# Side-chain replacements in a minibinder directed at CheY

The target was the chemotaxis protein CheY from a Candidatus Lokiarchaeota archaeon: MILVSVFIVEDDKSIQTLYKKFLDLYGFEVAGTASNGEEAVQKFKAFERKPDIILMDHRMPVKDGLKATKEILSIEQNANIIFASADKTVKQEALKLGILGFLEKPFSLEVLIEYIKNMATHKHI

The starting design was a minibinder of 90 residues: GLPGETKKEREERERKELKFLTQFQYDFAPLLGIDDNKEVIKAIKALKAYLKKLEKENPRSKRFFKAKEKLLDDMIERFKAIVAEEERRQ

Predicted complex (target, then binder):
């Protein structure tokens, strides 16, 4: 039970790759990736075993992170979503939806790792 | 804050550091996409050398650059362990 699984939702392919490789290197399982909110919702529905944590970007084409978060939480009320955004104005709305946590972009990779570890510990994942 | 640094000077330094962080992570991401872990190590080492150059050019941000160099050192060690395991299995 050491490997926490993370579903990465990020439209920037370079950042998505960075997150995948960095999380893998530091002992996390990457459950999957999505490049927009619509893909995120569809893949979330398809997981036989839901990811332990969802790393959700906000600004994405087709469907943004807030809308995707609302839909995912309607499917699985206890989904553990870490919301990542450069847009501080969405923080309060995201928190009202019941996200696990909020990371303001840009953040360093070491902060991301420690944040995920902290969240997993608090949720006994 | 640095000793003797005004609030304005701190904000300017922090703004520059965030700009560097953004560009650095953009430049860094493709290097991790390289399939050959030995080549990843070489790429990270080259990036570390570049950071050491920036550290010398930006003495007020020394702590910031040293933190990134430390991250890269930790990553190099982790990739070296992966490579060593790959070689034992070959």

The site centred on a hydrophobic surface formed by target residues L18, F22, L25, Y26 and L109, bordered by D12, S14, K21, E110 and the loop from P106 to S108. The binder met it with helices 1 and 3. All structures, and all gains or losses in binding, were computed rather than measured. Each mutant was made from and compared with the reference, meaning the best design up to that point. Replacement positions always refer to the binder.

## K to A at position 68

Alanine replaced K68 of helix 3, which had formed a salt bridge with target E110. The mutant was predicted to underperform the reference. It could not be placed reliably on the target, leaving open whether the lysine's charge or its bulk had mattered.

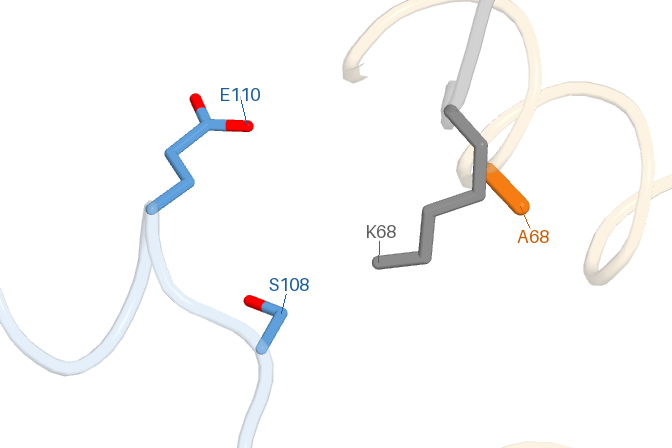
K to A at position 68, with the old side chain gray, the new one orange, and target S108 and E110 blue. Here and below, any dashes link polar atoms that lie close in one sampled model; a bond that most other predictions lack is treated as absent in the text.

## R to M at position 78

Binder R78, on helix 3, lay against target L25 and Y26. Once methionine was introduced, the design became a weaker binder in the prediction. No dependable binding mode emerged, but a long nonpolar chain apparently could not substitute for arginine with its charged tip.

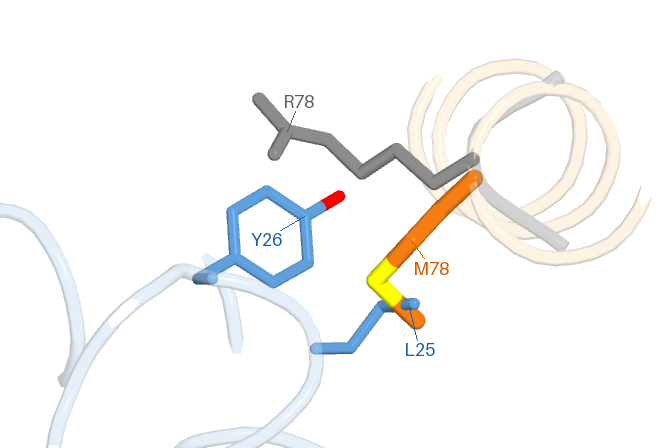
R to M at position 78 beside target L25 and Y26, with the mutant overlaid on the earlier pose.

## L to E at position 21

Binder L21, on helix 1, rested on target F107 and S108. Swapped into the reference, glutamate boosted predicted binding, and the replacement was carried forward.

E21 touched S108 and lay near the like charge of target E110. Binder Q25 gained packing against target L18 and L109, and binder Y26 against target S14, while binder R78 lost its packing against target L25. Better seating of helix 1 may have outweighed the repulsion.

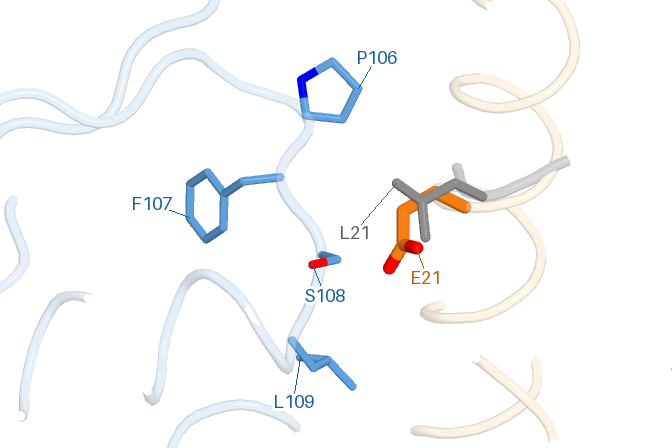
L to E at position 21, with target P106, F107, S108 and L109.

## R to V at position 78

Valine replaced R78, which now donated a hydrogen bond to the backbone of target L25 and leaned on target Y26. Modelled binding moved sharply downward, and the binder's placement was uncertain. Valine probably lacked the necessary reach and polarity, and its branched side chain also suits helices poorly.

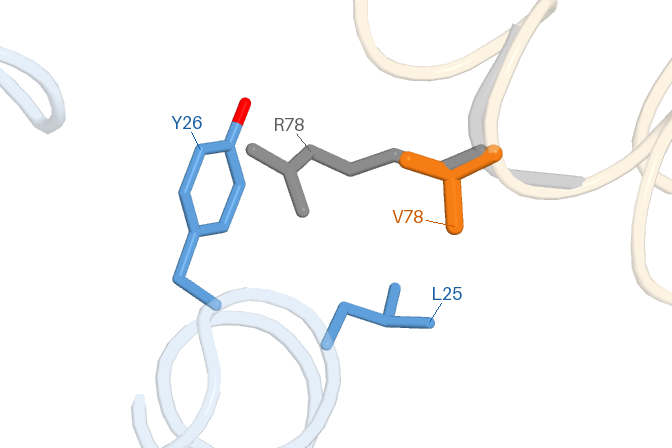
R to V at position 78 beside target L25 and Y26, with the mutant overlaid on the earlier pose.

## K to N at position 68

Asparagine replaced K68, the partner of target E110. In predicted binding, this mutant fell far short of the reference. There was no trustworthy complex to inspect, although asparagine's low helix propensity may have unsettled helix 3.

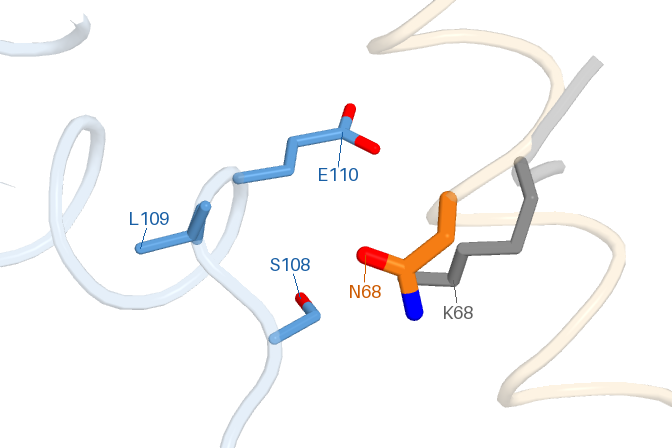
K to N at position 68, with target S108, L109 and E110.

## L to R at position 18

Binder L18, on helix 1, touched target P106. With arginine introduced, the design was predicted to bind far more tightly and became the reference.

R18 still rested on P106. Binder L32 gained a backbone hydrogen bond to target K21, and binder E21 no longer sat close to target E110. Arginine plausibly preserved the packing with its aliphatic stem while its charge helped ease the repulsion between the glutamates.

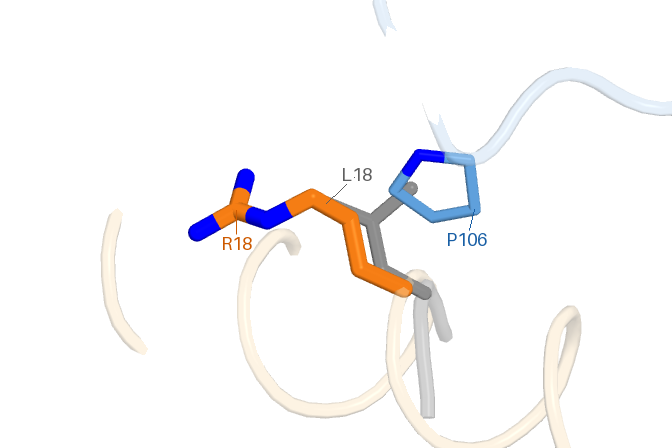
L to R at position 18, with target P106.

## Q to F at position 25

Binder Q25, on helix 1, lay against target L18 and L109 and hydrogen-bonded to the backbone of target F107. Placed in the reference, phenylalanine severely impaired computed binding. The binder adopted a different pose in which F25 had no lasting target contact, perhaps because the ring could not supply the hydrogen bond.

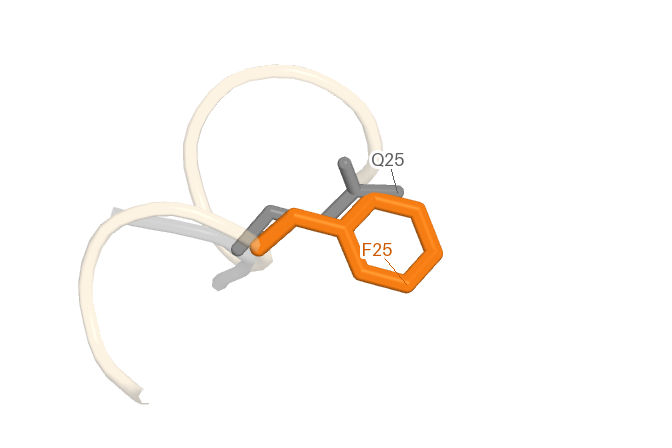
Q to F at position 25, with the old binder overlaid on the new pose and no target residue near enough to draw.

## E to F at position 21

Phenylalanine replaced E21, which in this reference touched target F107 and S108. Per the model, binding dropped steeply. The binder docked differently, leaving F21 without a consistent partner. This position beside the target loop seemed to suit a polar residue better than either leucine or an aromatic ring.

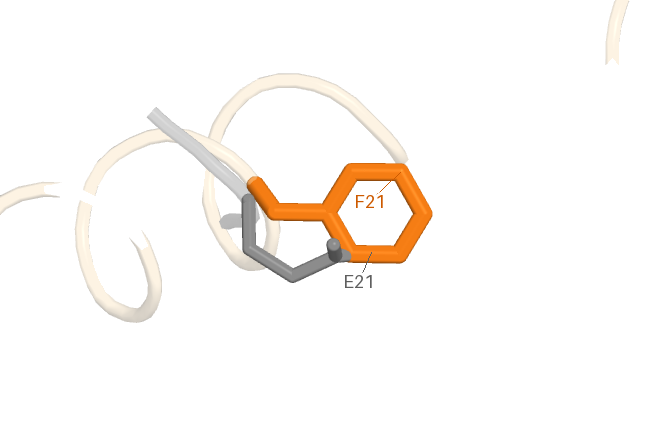
E to F at position 21, with the old binder overlaid on the new pose and no target residue in range.

## R to Y at position 18

Tyrosine replaced R18, which rested on target P106. The mutant was predicted to underperform the reference by a wide margin. Y18 also touched P106, so contacts did not explain the difference. Since leucine, tyrosine and arginine all reached the proline, arginine's advantage may have been its charge.

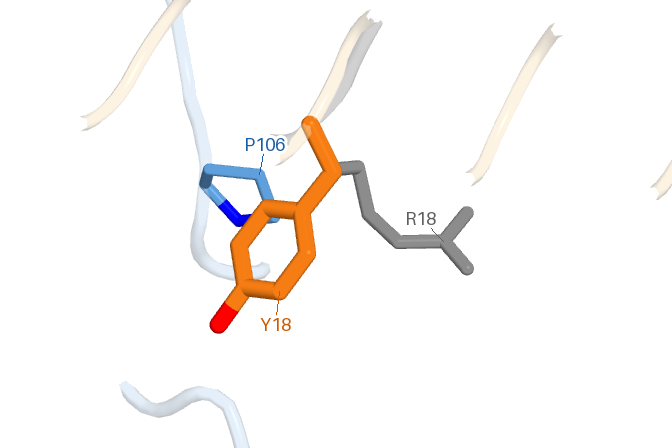
R to Y at position 18, with target P106.

## Q to W at position 25

Tryptophan replaced Q25, which combined packing against target L18 and L109 with a hydrogen bond to the target F107 backbone. Once it was introduced, predicted binding was neither appreciably tighter nor weaker, and glutamine was retained.

W25 preserved those interactions and also reached target I15, Y19 and F107. Binder L32, D74 and R78 gained packing, but binder Y26 lost its contacts with target D12 and S14. The indole NH probably supplied the donor that phenylalanine lacked, while the gains and losses roughly cancelled.

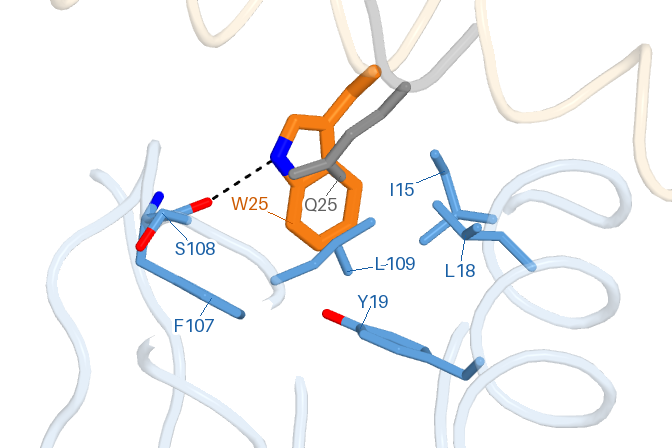
Q to W at position 25, with target I15, L18, Y19, F107, S108 and L109.

## Q to N at position 25

Asparagine shortened Q25 by one methylene while keeping the amide group that had bonded to the target F107 backbone. Swapped into the reference, it greatly impaired predicted binding. The pose was unresolved, but the series suggested that this position needed a donor long enough to reach the loop.

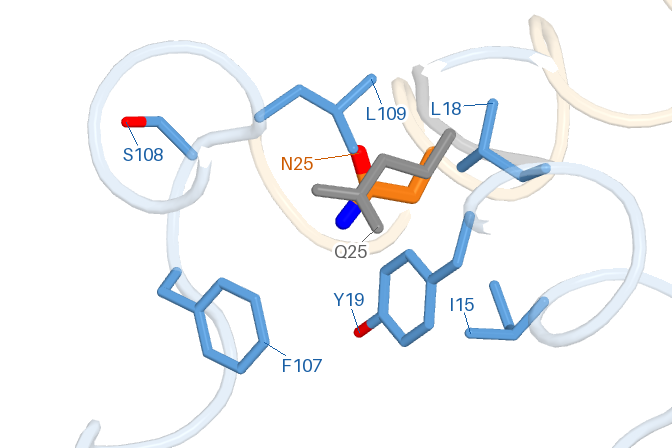
Q to N at position 25, with target I15, L18, Y19, F107, S108 and L109.

## A to T at position 29

Threonine replaced A29 of helix 1, which sat against target L18. Relative to the reference, modelled binding moved far downward, and no reliable arrangement was obtained. A branched, polar side chain may have crowded a spot where the helix approached the target closely.

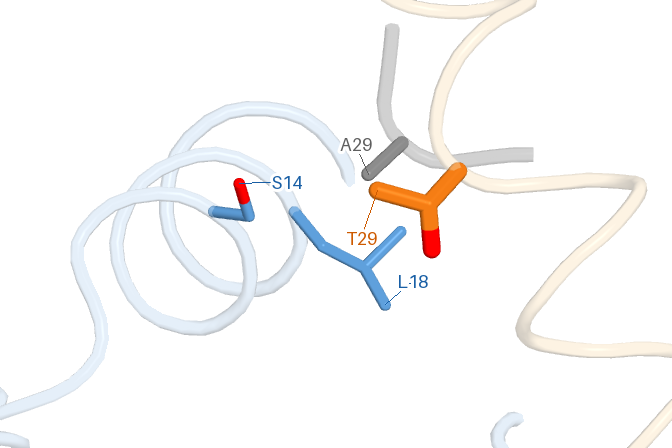
A to T at position 29, with target S14 and L18.

## F to L at position 28

Leucine replaced F28 of helix 1, which contacted target L18 and L109. The mutant far outperformed the reference in the prediction and took its place.

L28 touched only target L18. On helix 3, D74 gained packing against target Y26 and R78 against target L25, while the backbone hydrogen bonds linking binder L32 to target K21 and binder R78 to target L25 disappeared. The smaller side chain may have let helix 3 settle more snugly.

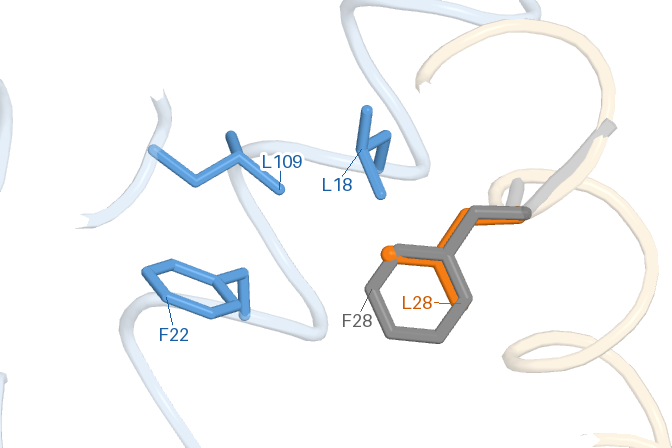
F to L at position 28, with target L18, F22 and L109.

## L to Y at position 71

Binder L71, on helix 3, nestled against target F22 and L109. Once tyrosine was introduced, the design was expected to be a much weaker binder. It took up another pose, with Y71 making no persistent target contact. The hydrophobic centre probably could not accommodate a larger ring bearing a hydroxyl.

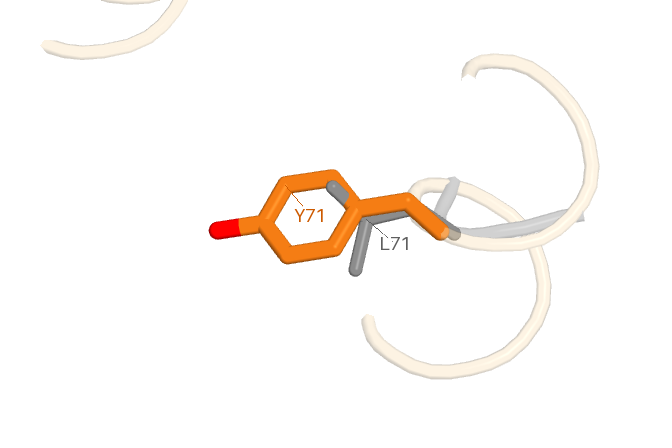
L to Y at position 71, with the old binder overlaid on the new pose and no target residue close enough to show.

## D to V at position 74

Binder D74, on helix 3, both touched and hydrogen-bonded to target Y26. Substituted into the reference, valine strongly impaired computed binding. V74 kept the packing without the bond, and binder M75 lost contact with the same tyrosine. An acceptor for the tyrosine hydroxyl therefore appeared important.

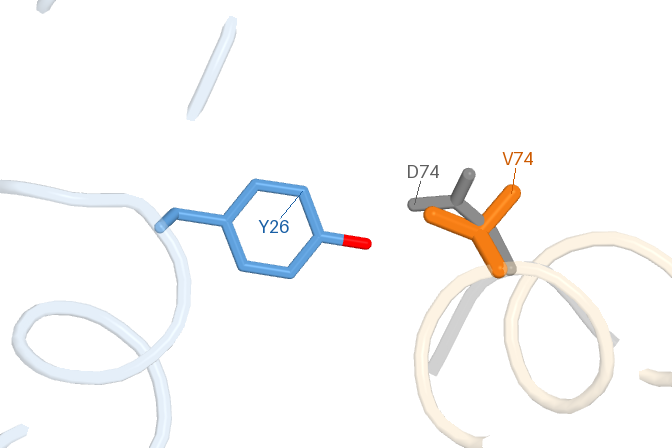
D to V at position 74, with target Y26.

## F to N at position 24

Asparagine replaced F24 of helix 1, which only grazed target L109. Per the model, binding fell sharply. The pose shifted, and N24 had no stable target contact. So slight an original contact hardly explained the loss, and the ring may instead have supported the binder's own fold.

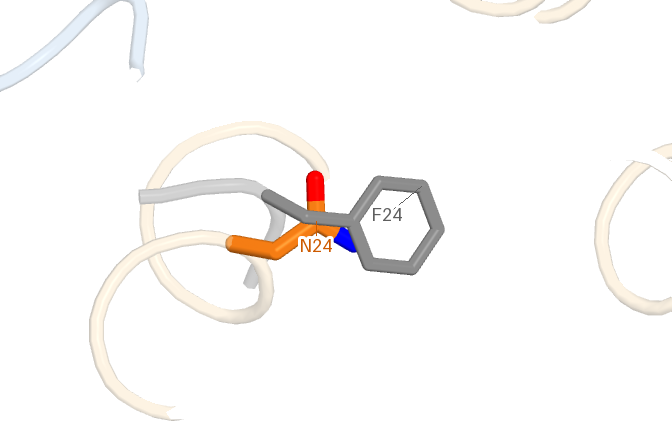
F to N at position 24, with the old binder overlaid on the new pose and no target residue in range.

## K to H at position 68

Histidine replaced K68, still paired with target E110. The mutant roughly matched the reference in predicted binding, and lysine was kept.

H68 made no sustained target contact, while binder E21 gained one with target P106. The salt bridge thus seemed dispensable, at least in this reference, and its loss alone may not account for the earlier alanine and asparagine results.

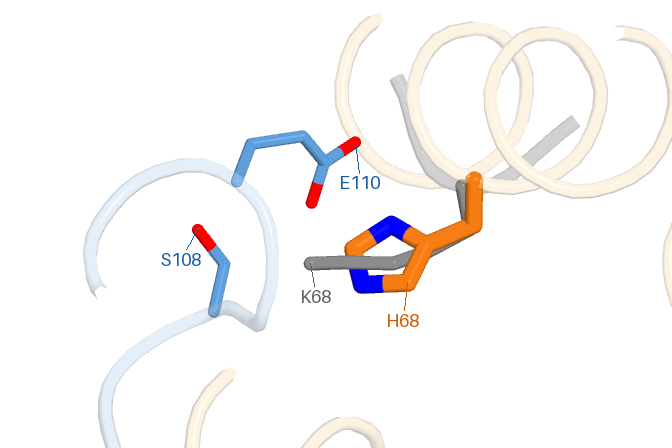
K to H at position 68, with target S108 and E110.

## L to V at position 32

Binder L32, on helix 1, leaned on target K21. With valine introduced, the modelled binder was about as tight as before, and leucine stayed. V32 touched target L18 as well as K21, suggesting some latitude in the shape of this aliphatic residue.

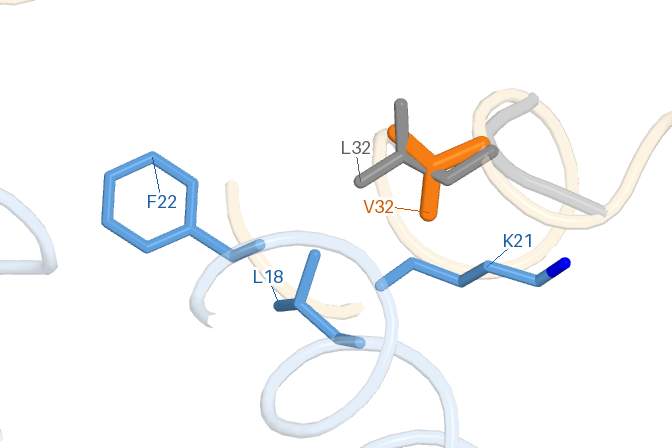
L to V at position 32, with target L18, K21 and F22.

## F to Y at position 79

Binder F79, on helix 3, lay against target L25. Swapped into the reference, tyrosine left predicted binding essentially unaltered and was not adopted. Y79 kept the contact, and binder L32 gained one with target L18. The ring presumably did the packing with or without a hydroxyl.

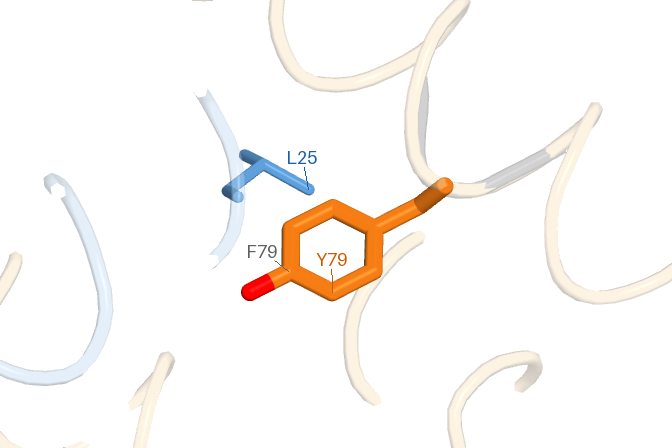
F to Y at position 79, with target L25.

## The resulting design and the preferences of the site

The best design combined L to R at position 18, L to E at position 21 and F to L at position 28, and was predicted to bind far better than the start.

Its sequence was: GLPGETKKEREERERKERKFETQFQYDLAPLLGIDDNKEVIKAIKALKAYLKKLEKENPRSKRFFKAKEKLLDDMIERFKAIVAEEERRQ

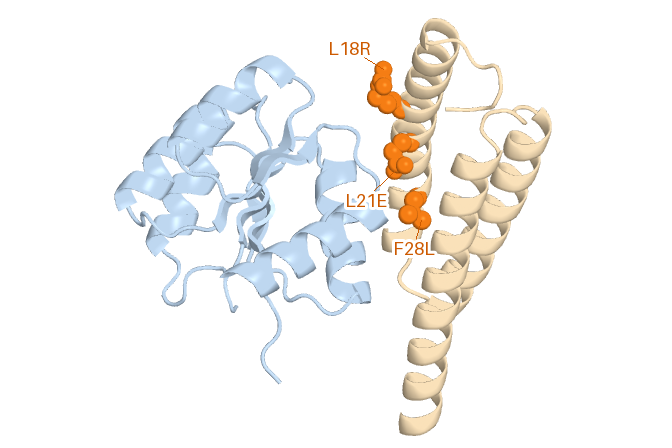
The final complex, with the target pale blue, the binder pale orange, and side chains differing from the start as orange spheres.

Along the target loop, the predictions favored arginine at binder position 18, glutamate at 21, and a long hydrogen-bond donor at 25, either glutamine or tryptophan, to meet the F107 backbone. Near target Y26, they favored aspartate at 74 and arginine at 78. Binder Y26 bonded to target D12, and binder M75 covered target F22, L25 and Y26, but neither was varied.

Across the hydrophobic centre, the predictions favored modest size: leucine at binder positions 28 and 71, and alanine at 29. They tolerated valine at 32, histidine at 68 and tyrosine at 79. They argued against added bulk at 29 or 71, the aromatic residues tried at 18 and 21, phenylalanine at 25, nonpolar residues at 74 or 78, alanine at 68, and asparagine at 24, 25 or 68.